# Minibinder substitutions against a TOBE domain-containing protein

The target is a TOBE domain-containing protein from Phycisphaerales.

Target sequence: MFLKRIDQGKTMSNTTTASPLAKGTLVQQSEGKIVLGLPGSEYQLHLLTDAALTPSVTGKITGTITAEAQRVDKTQNGTGGRFIEPVYGRPRRIQGRITATDTAANTITVFAACPVVCSFATDQSASDFEVGQTVTFDVKPGAKFAQA

Starting binder: QNFYFNERELHRYYRAVMLTKRNRGLRKWLREKMIKFYDAIDKGDKRRAYEYYLEIRRKLIEELRSQ

Structure prediction before any mutation:
């Protein structure tokens, strides 16, 4: 059927090729909080935890960073770069590229200095976004790390 | 009294300096000052936060101009 052939060239952007896991060094651990150092950078993210973490003998850990995003805005790709602000402290603002969407969980995964799985504090939903879009948003207090 | 913070500019300069891996002493000083800046922000101490902001910004601009 001629119409079927024409439409088969489009690739769904919902498939992910990137790990949602953040990798780093456990710089500091205290009750309910950690400092996660990101490799190859001076990023040291202050994150909440629900349990004591078990790093490797060299201090490495892997896990999921979750955050609650305020209004997520789409930006032009390549404009202003990718970052988490501040470099040292709790995440307060993220600008990065969407690497996954999950409509069931209502989250988007955003890569900036590392992957961050973001829920929405607003009425936005994951279906409003596509993999490959660059976004910028403020992050509520309470960004959390869960060891994989 | 209103204190203006251009945080996007500040963090752009901060990243440019901190990611170079040069001038270890300056980078340690900057990290410690950024801690104090955000501690003041979280406590609502706007005057002290602004003083730290200006101090950090001045140092970042000096370093970026000196290469």

All structures and outcomes below were computed from predicted binder–target interfaces, not measured.

## Design 1: D42E

D42, in the binder's second helix, formed a salt bridge with target R92. In the prediction, the D42E change seemed to hurt, and the starting binder remained the running best.

The variant could not be placed reliably on the target. Glutamate keeps the charge but adds a methylene, so the salt bridge may have depended on aspartate's shorter reach.

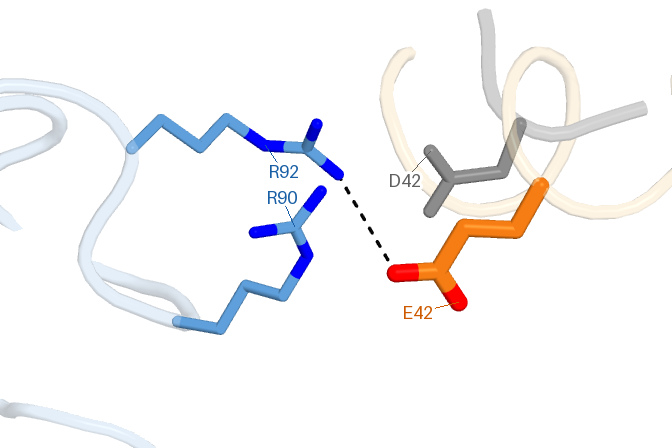
D42E near target R90 and R92, with the old side chain gray, the new one orange and target residues blue. The close-ups each come from a single predicted structure, whose polar contacts are dashed; the discussion ignores those that don't recur across predictions.

## Design 2: R8Q and Y14D

In the binder's first helix, R8 sat near the like-charged target R93, and Y14 rested against target V87. For the binder carrying R8Q and Y14D, predicted association was on par with the running best, and neither substitution was kept.

Q8 only grazed R93. D14 retained contact with V87 and hydrogen-bonded to its backbone, while binder H11 gained a hydrogen bond to target E85 but lost contact with target P86. Reduced repulsion and new polar contacts may have offset the lost packing.

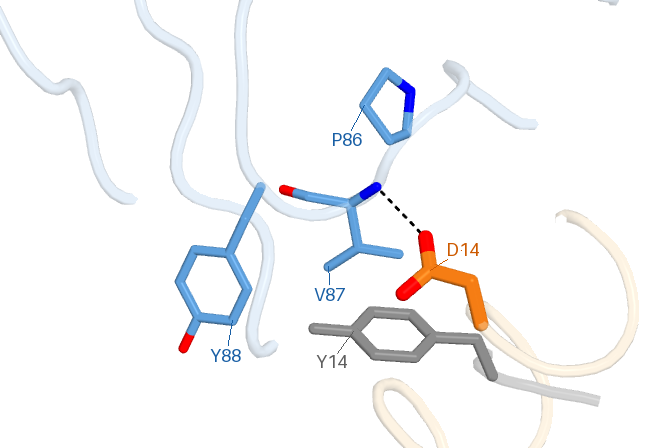
Y14D with target P86, V87 and Y88.

## Design 3: F3Y and R27K

Binder F3, in a loop, had no consistent target contact, while R27 in helix 2 formed a salt bridge with target E42. Predicted affinity increased following F3Y and R27K, and this design became the running best.

Y3 made no lasting contact either, and K27 only brushed E42. These contacts did not explain the gain, and neither substitution could be credited alone.

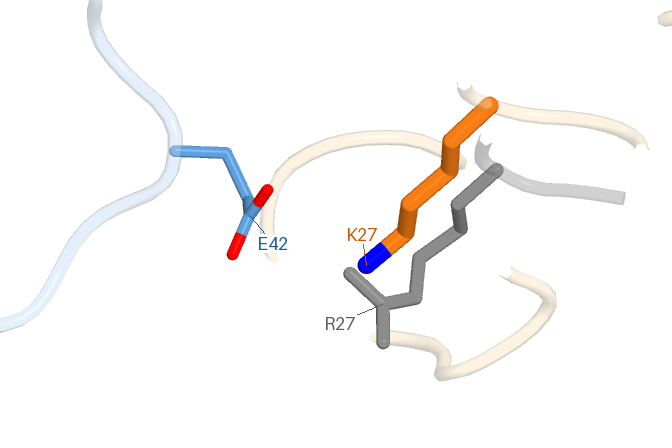
R27K with target E42.

## Design 4: R8Y and Y14F

Binder R8 was still close to target R93, and Y14 lay against target V87. When R8Y and Y14F went into the binder, predicted affinity fell, so both were dropped.

Y8 had no stable target contact, while F14 maintained the packing with V87. An aromatic ring may have suited position 8 poorly, or the hydroxyl of Y14 may have mattered.

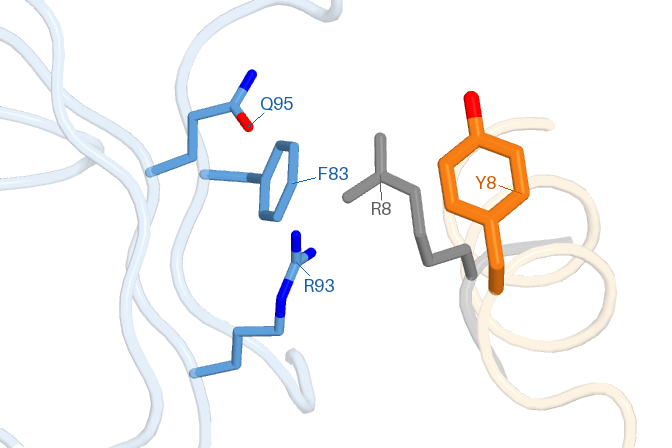
R8Y with target F83, R93 and Q95.

## Design 5: R8L

This substitution removed the positive charge of binder R8 from beside target R93. The R8L variant's predicted affinity sank below the running best, and arginine stayed.

No dependable binding arrangement emerged. Relieving the apparent repulsion was not enough, perhaps because a hydrophobic side chain suited this charged neighborhood poorly.

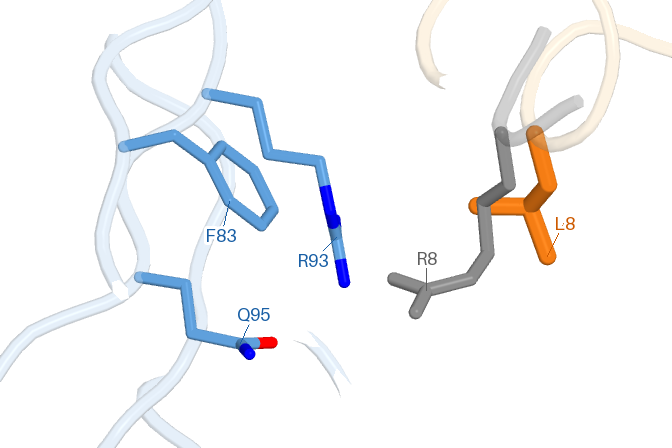
R8L with target F83, R93 and Q95.

## Design 6: K27R and I35E

In binder helix 2, K27 lightly contacted target E42, and I35 leaned on target Y88. The K27R and I35E changes together seemed to hurt predicted binding and were discarded.

R27 restored the salt bridge with E42, and E35 still touched Y88. A carboxylate is usually a poorer partner for an aromatic ring than isoleucine, which could explain the loss. However, K27R also undid part of design 3, so either substitution could have been responsible.

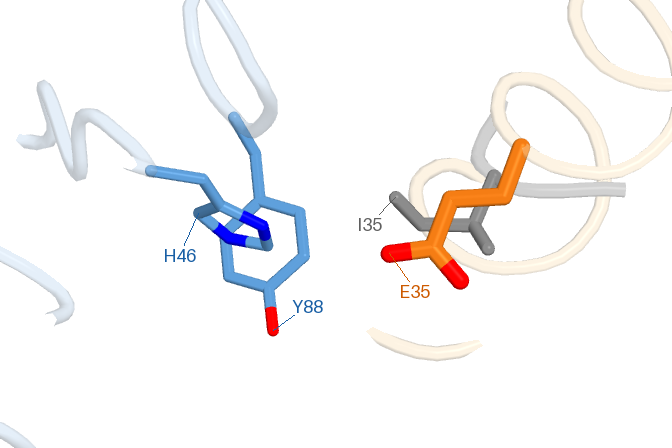
I35E with target H46 and Y88.

## Design 7: R15I

Binder R15, in helix 1, lay against target F83 and V87 and formed a salt bridge with target E85. For the binder carrying R15I, predicted association was strongly disfavored relative to the running best, which stood.

The model found no convincing placement. Arginine offers both a long stem for packing and a charged tip, and isoleucine probably failed because it had neither the reach nor the charge.

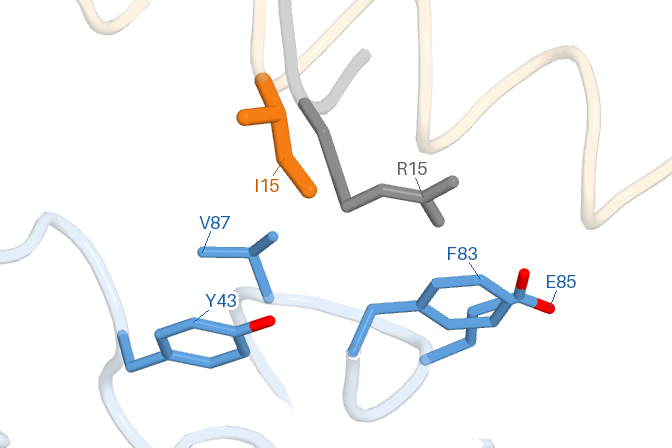
R15I with target Y43, F83, E85 and V87.

## Design 8: Y38L

Binder Y38, in helix 2, contacted target P86 and R92. With the running best as reference, computed affinity increased following Y38L, and the substitution was carried forward.

L38 kept both contacts. In binder helix 1, M18 and L19 gained contact with target V87, while Y14 lost it. The smaller leucine may have fitted the proline better and let the helices settle differently around that target loop.

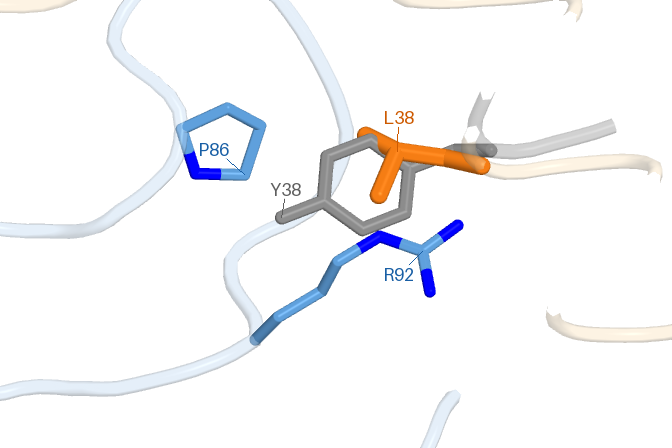
Y38L with target P86 and R92.

## Design 9: F5I and L19M

Binder F5 was a loop residue without regular target contact, whereas L19 in helix 1 touched target E42, Y43 and V87. With F5I and L19M in the binder, predicted affinity rose, making this the running best.

I5 likewise had no persistent contact, and M19 kept the same partners as leucine. Flexible methionine may have followed this surface more closely, but an indirect effect of F5I could not be excluded.

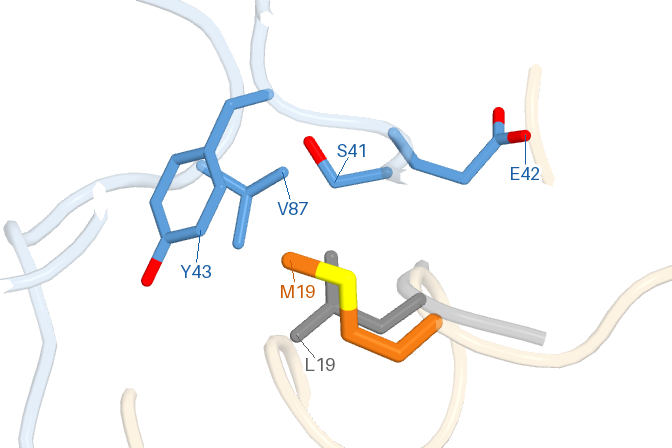
L19M with target S41, E42, Y43 and V87.

## Design 10: Y14H

Binder Y14 now rested against target P86. The Y14H variant's modelled affinity slipped below the running best, so tyrosine was retained.

H14 contacted target V87 instead, and binder M19 lost its contact with target E42. The smaller ring may have shifted helix 1 unfavorably. Size alone was an incomplete explanation, since aspartate had been tolerated here alongside R8Q.

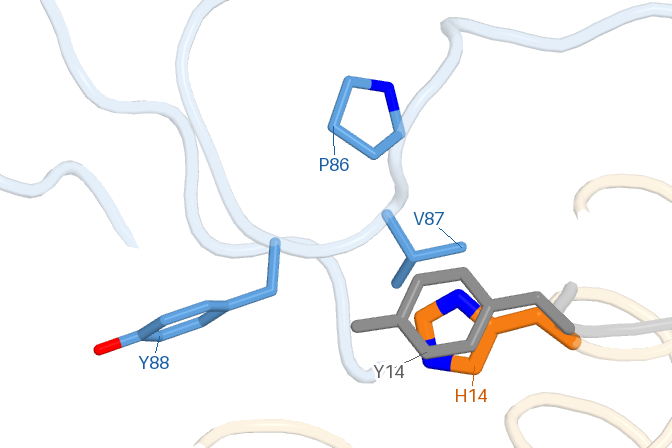
Y14H with target P86, V87 and Y88.

## Design 11: M19Y and L38E

Binder M19 lay across target E42, Y43 and V87, and L38 sat against target P86 and R92. The M19Y and L38E changes seemed to hurt predicted binding badly, and neither was kept.

The complex could not be modelled with confidence. A rigid ring may have crowded position 19, while glutamate at 38 would have put a charge against the proline, even with R92 nearby. Their separate effects remained unknown.

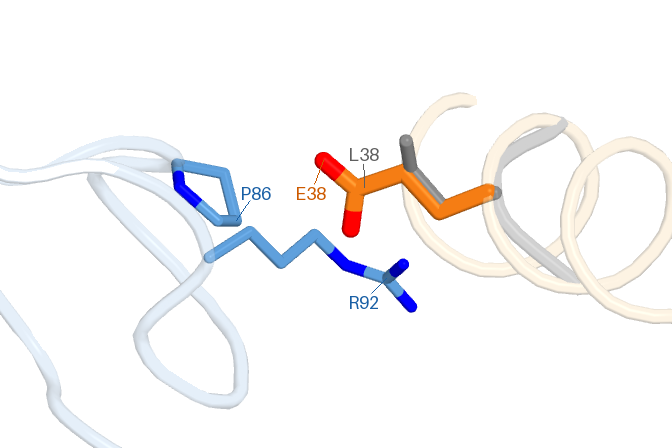
L38E, overlaid on the earlier design's pose, with target P86 and R92.

## Design 12: M34I

Binder M34, in helix 2, made no sustained contact with the target. For the binder carrying M34I, predicted association was favored over the running best, and this design took its place.

I34 reached target Y88. Binder Y14 also regained contact with target V87, while M18 lost most of its own. The compact, branched isoleucine probably gave the Y88 ring a firmer hydrophobic surface than methionine had.

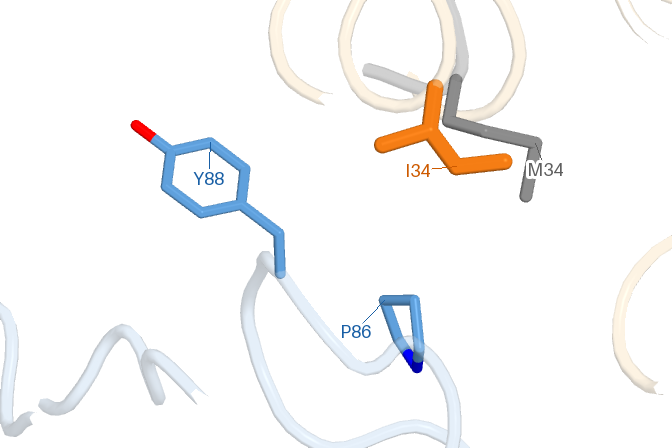
M34I with target P86 and Y88.

## Design 13: R8N and R31Q

By now, binder R8 formed a salt bridge with target E85 while lying against the like-charged target R93. Binder R31, in helix 2, paired with target E42 and contacted target Y88. Predicted affinity decreased sharply following R8N and R31Q, and both were rejected.

The variant had no trustworthy pose. Shorter, neutral side chains could not preserve those salt bridges, a plausible cause of the drop, though the share due to each substitution was unclear.

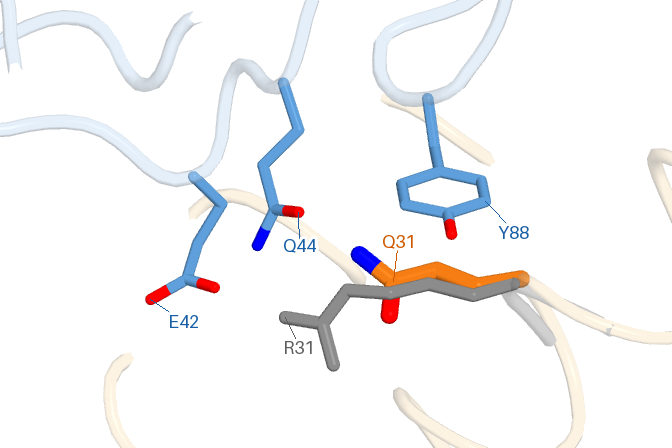
R31Q, overlaid on the earlier design's pose, with target E42, Q44 and Y88.

## Design 14: R8K

Here only binder R8, with its contacts to target E85 and R93, was replaced. When R8K went into the binder, predicted affinity held about steady, and the running best was unchanged.

K8 remained against R93 but lacked the salt bridge to E85, suggesting that this bridge was dispensable. Along with the earlier R8Q pair, this hinted that a long, polar side chain mattered more than arginine itself.

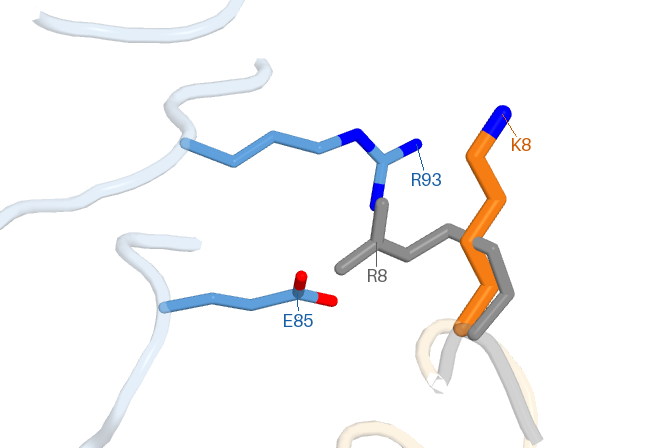
R8K with target E85 and R93.

## Design 15: I34Y

Binder I34 was nestled against target Y88. The I34Y variant's predicted affinity sank far below the running best, so isoleucine stayed.

Y34 contacted target P86 instead. Binder H11 picked up target F83 and binder M18 picked up target V87, but binder R15 lost its salt bridge with target E85. The bulky ring apparently rearranged the interface, and the added packing did not compensate.

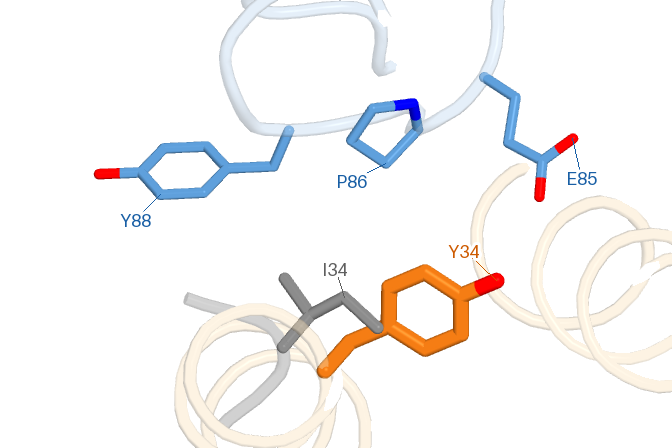
I34Y with target E85, P86 and Y88.

## Design 16: R15V

Binder R15 still touched target F83 and V87 and paired with target E85. The R15V change seemed to hurt greatly in the prediction and was not adopted.

As with isoleucine, no credible pose was found. Both replacements were short, uncharged and beta-branched, so lost reach, a lost salt bridge and weaker helix preference could all have contributed.

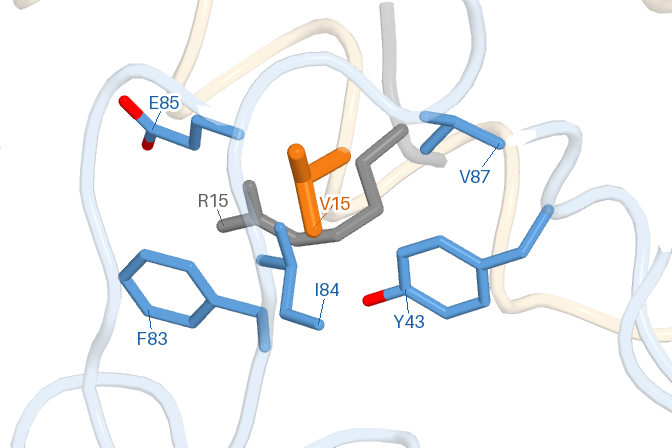
R15V with target Y43, F83, I84, E85 and V87.

## Design 17: M18Y and K27S

Binder M18, in helix 1, only skimmed target E42 and V87, while binder K27 now formed a salt bridge with E42. For the binder carrying M18Y and K27S, predicted association was heavily disfavored relative to the running best, and both were dropped.

The binder's placement was unresolved. Serine could not replace lysine's charge, and tyrosine may have been too bulky at 18, but neither was tested alone.

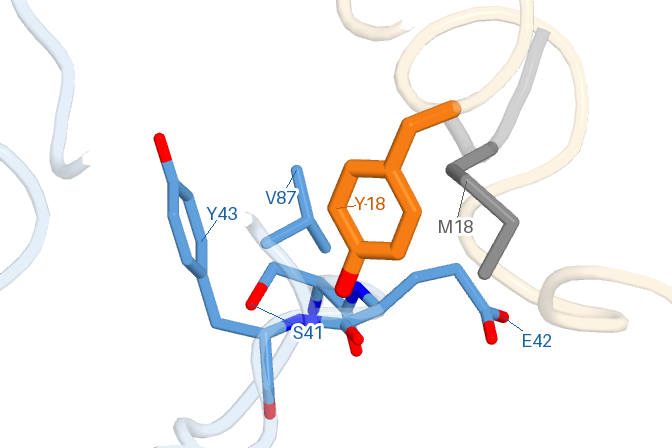
M18Y, overlaid on the earlier design's pose, with target S41, E42, Y43 and V87.

## The overall best

Design 12 was the best, carrying F3Y, F5I, L19M, R27K, M34I and Y38L. It was predicted to bind far better than the starting binder, with a confidently modelled interface.

Final binder: QNYYINERELHRYYRAVMMTKRNRGLKKWLREKIIKFLDAIDKGDKRRAYEYYLEIRRKLIEELRSQ

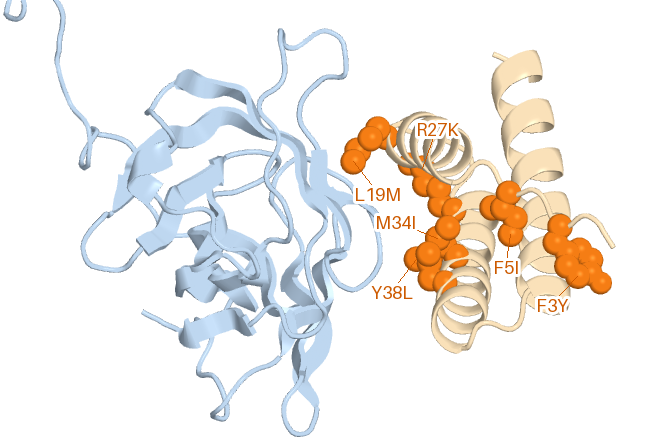
The final complex, with the target pale blue, the binder pale orange and side chains that differ from the start as orange spheres.

## What this target wants from a binder

The predictions favored two helices gripping the target's P86–V87–Y88 loop with well-fitted side chains. Binder L38 against P86 and R92, and I34 against Y88, were the individually supported gains, both medium-sized aliphatic residues. Binder I35 also met Y88, H11 met E85 and P86, and Y14 met V87. Binder M19 covered target S41, E42, Y43 and V87, though its benefit was never separated from F5I.

Around that core, the predictions favored complementary charges. The clearest case was binder R15, bridging to target E85 while lying against F83 and V87. Binder K27 and R31 paired with target E42, and binder D42 with target R90 and R92. Binder position 8 accepted arginine or lysine about equally.

The predictions disfavored short hydrophobic residues at binder position 15, tyrosine at 34, leucine at 8, histidine at 14 and glutamate at 42. Evidence from paired substitutions only also cautioned against tyrosine at 18 or 19, glutamate at 35 or 38, and removing the positive charge at 27 or 31.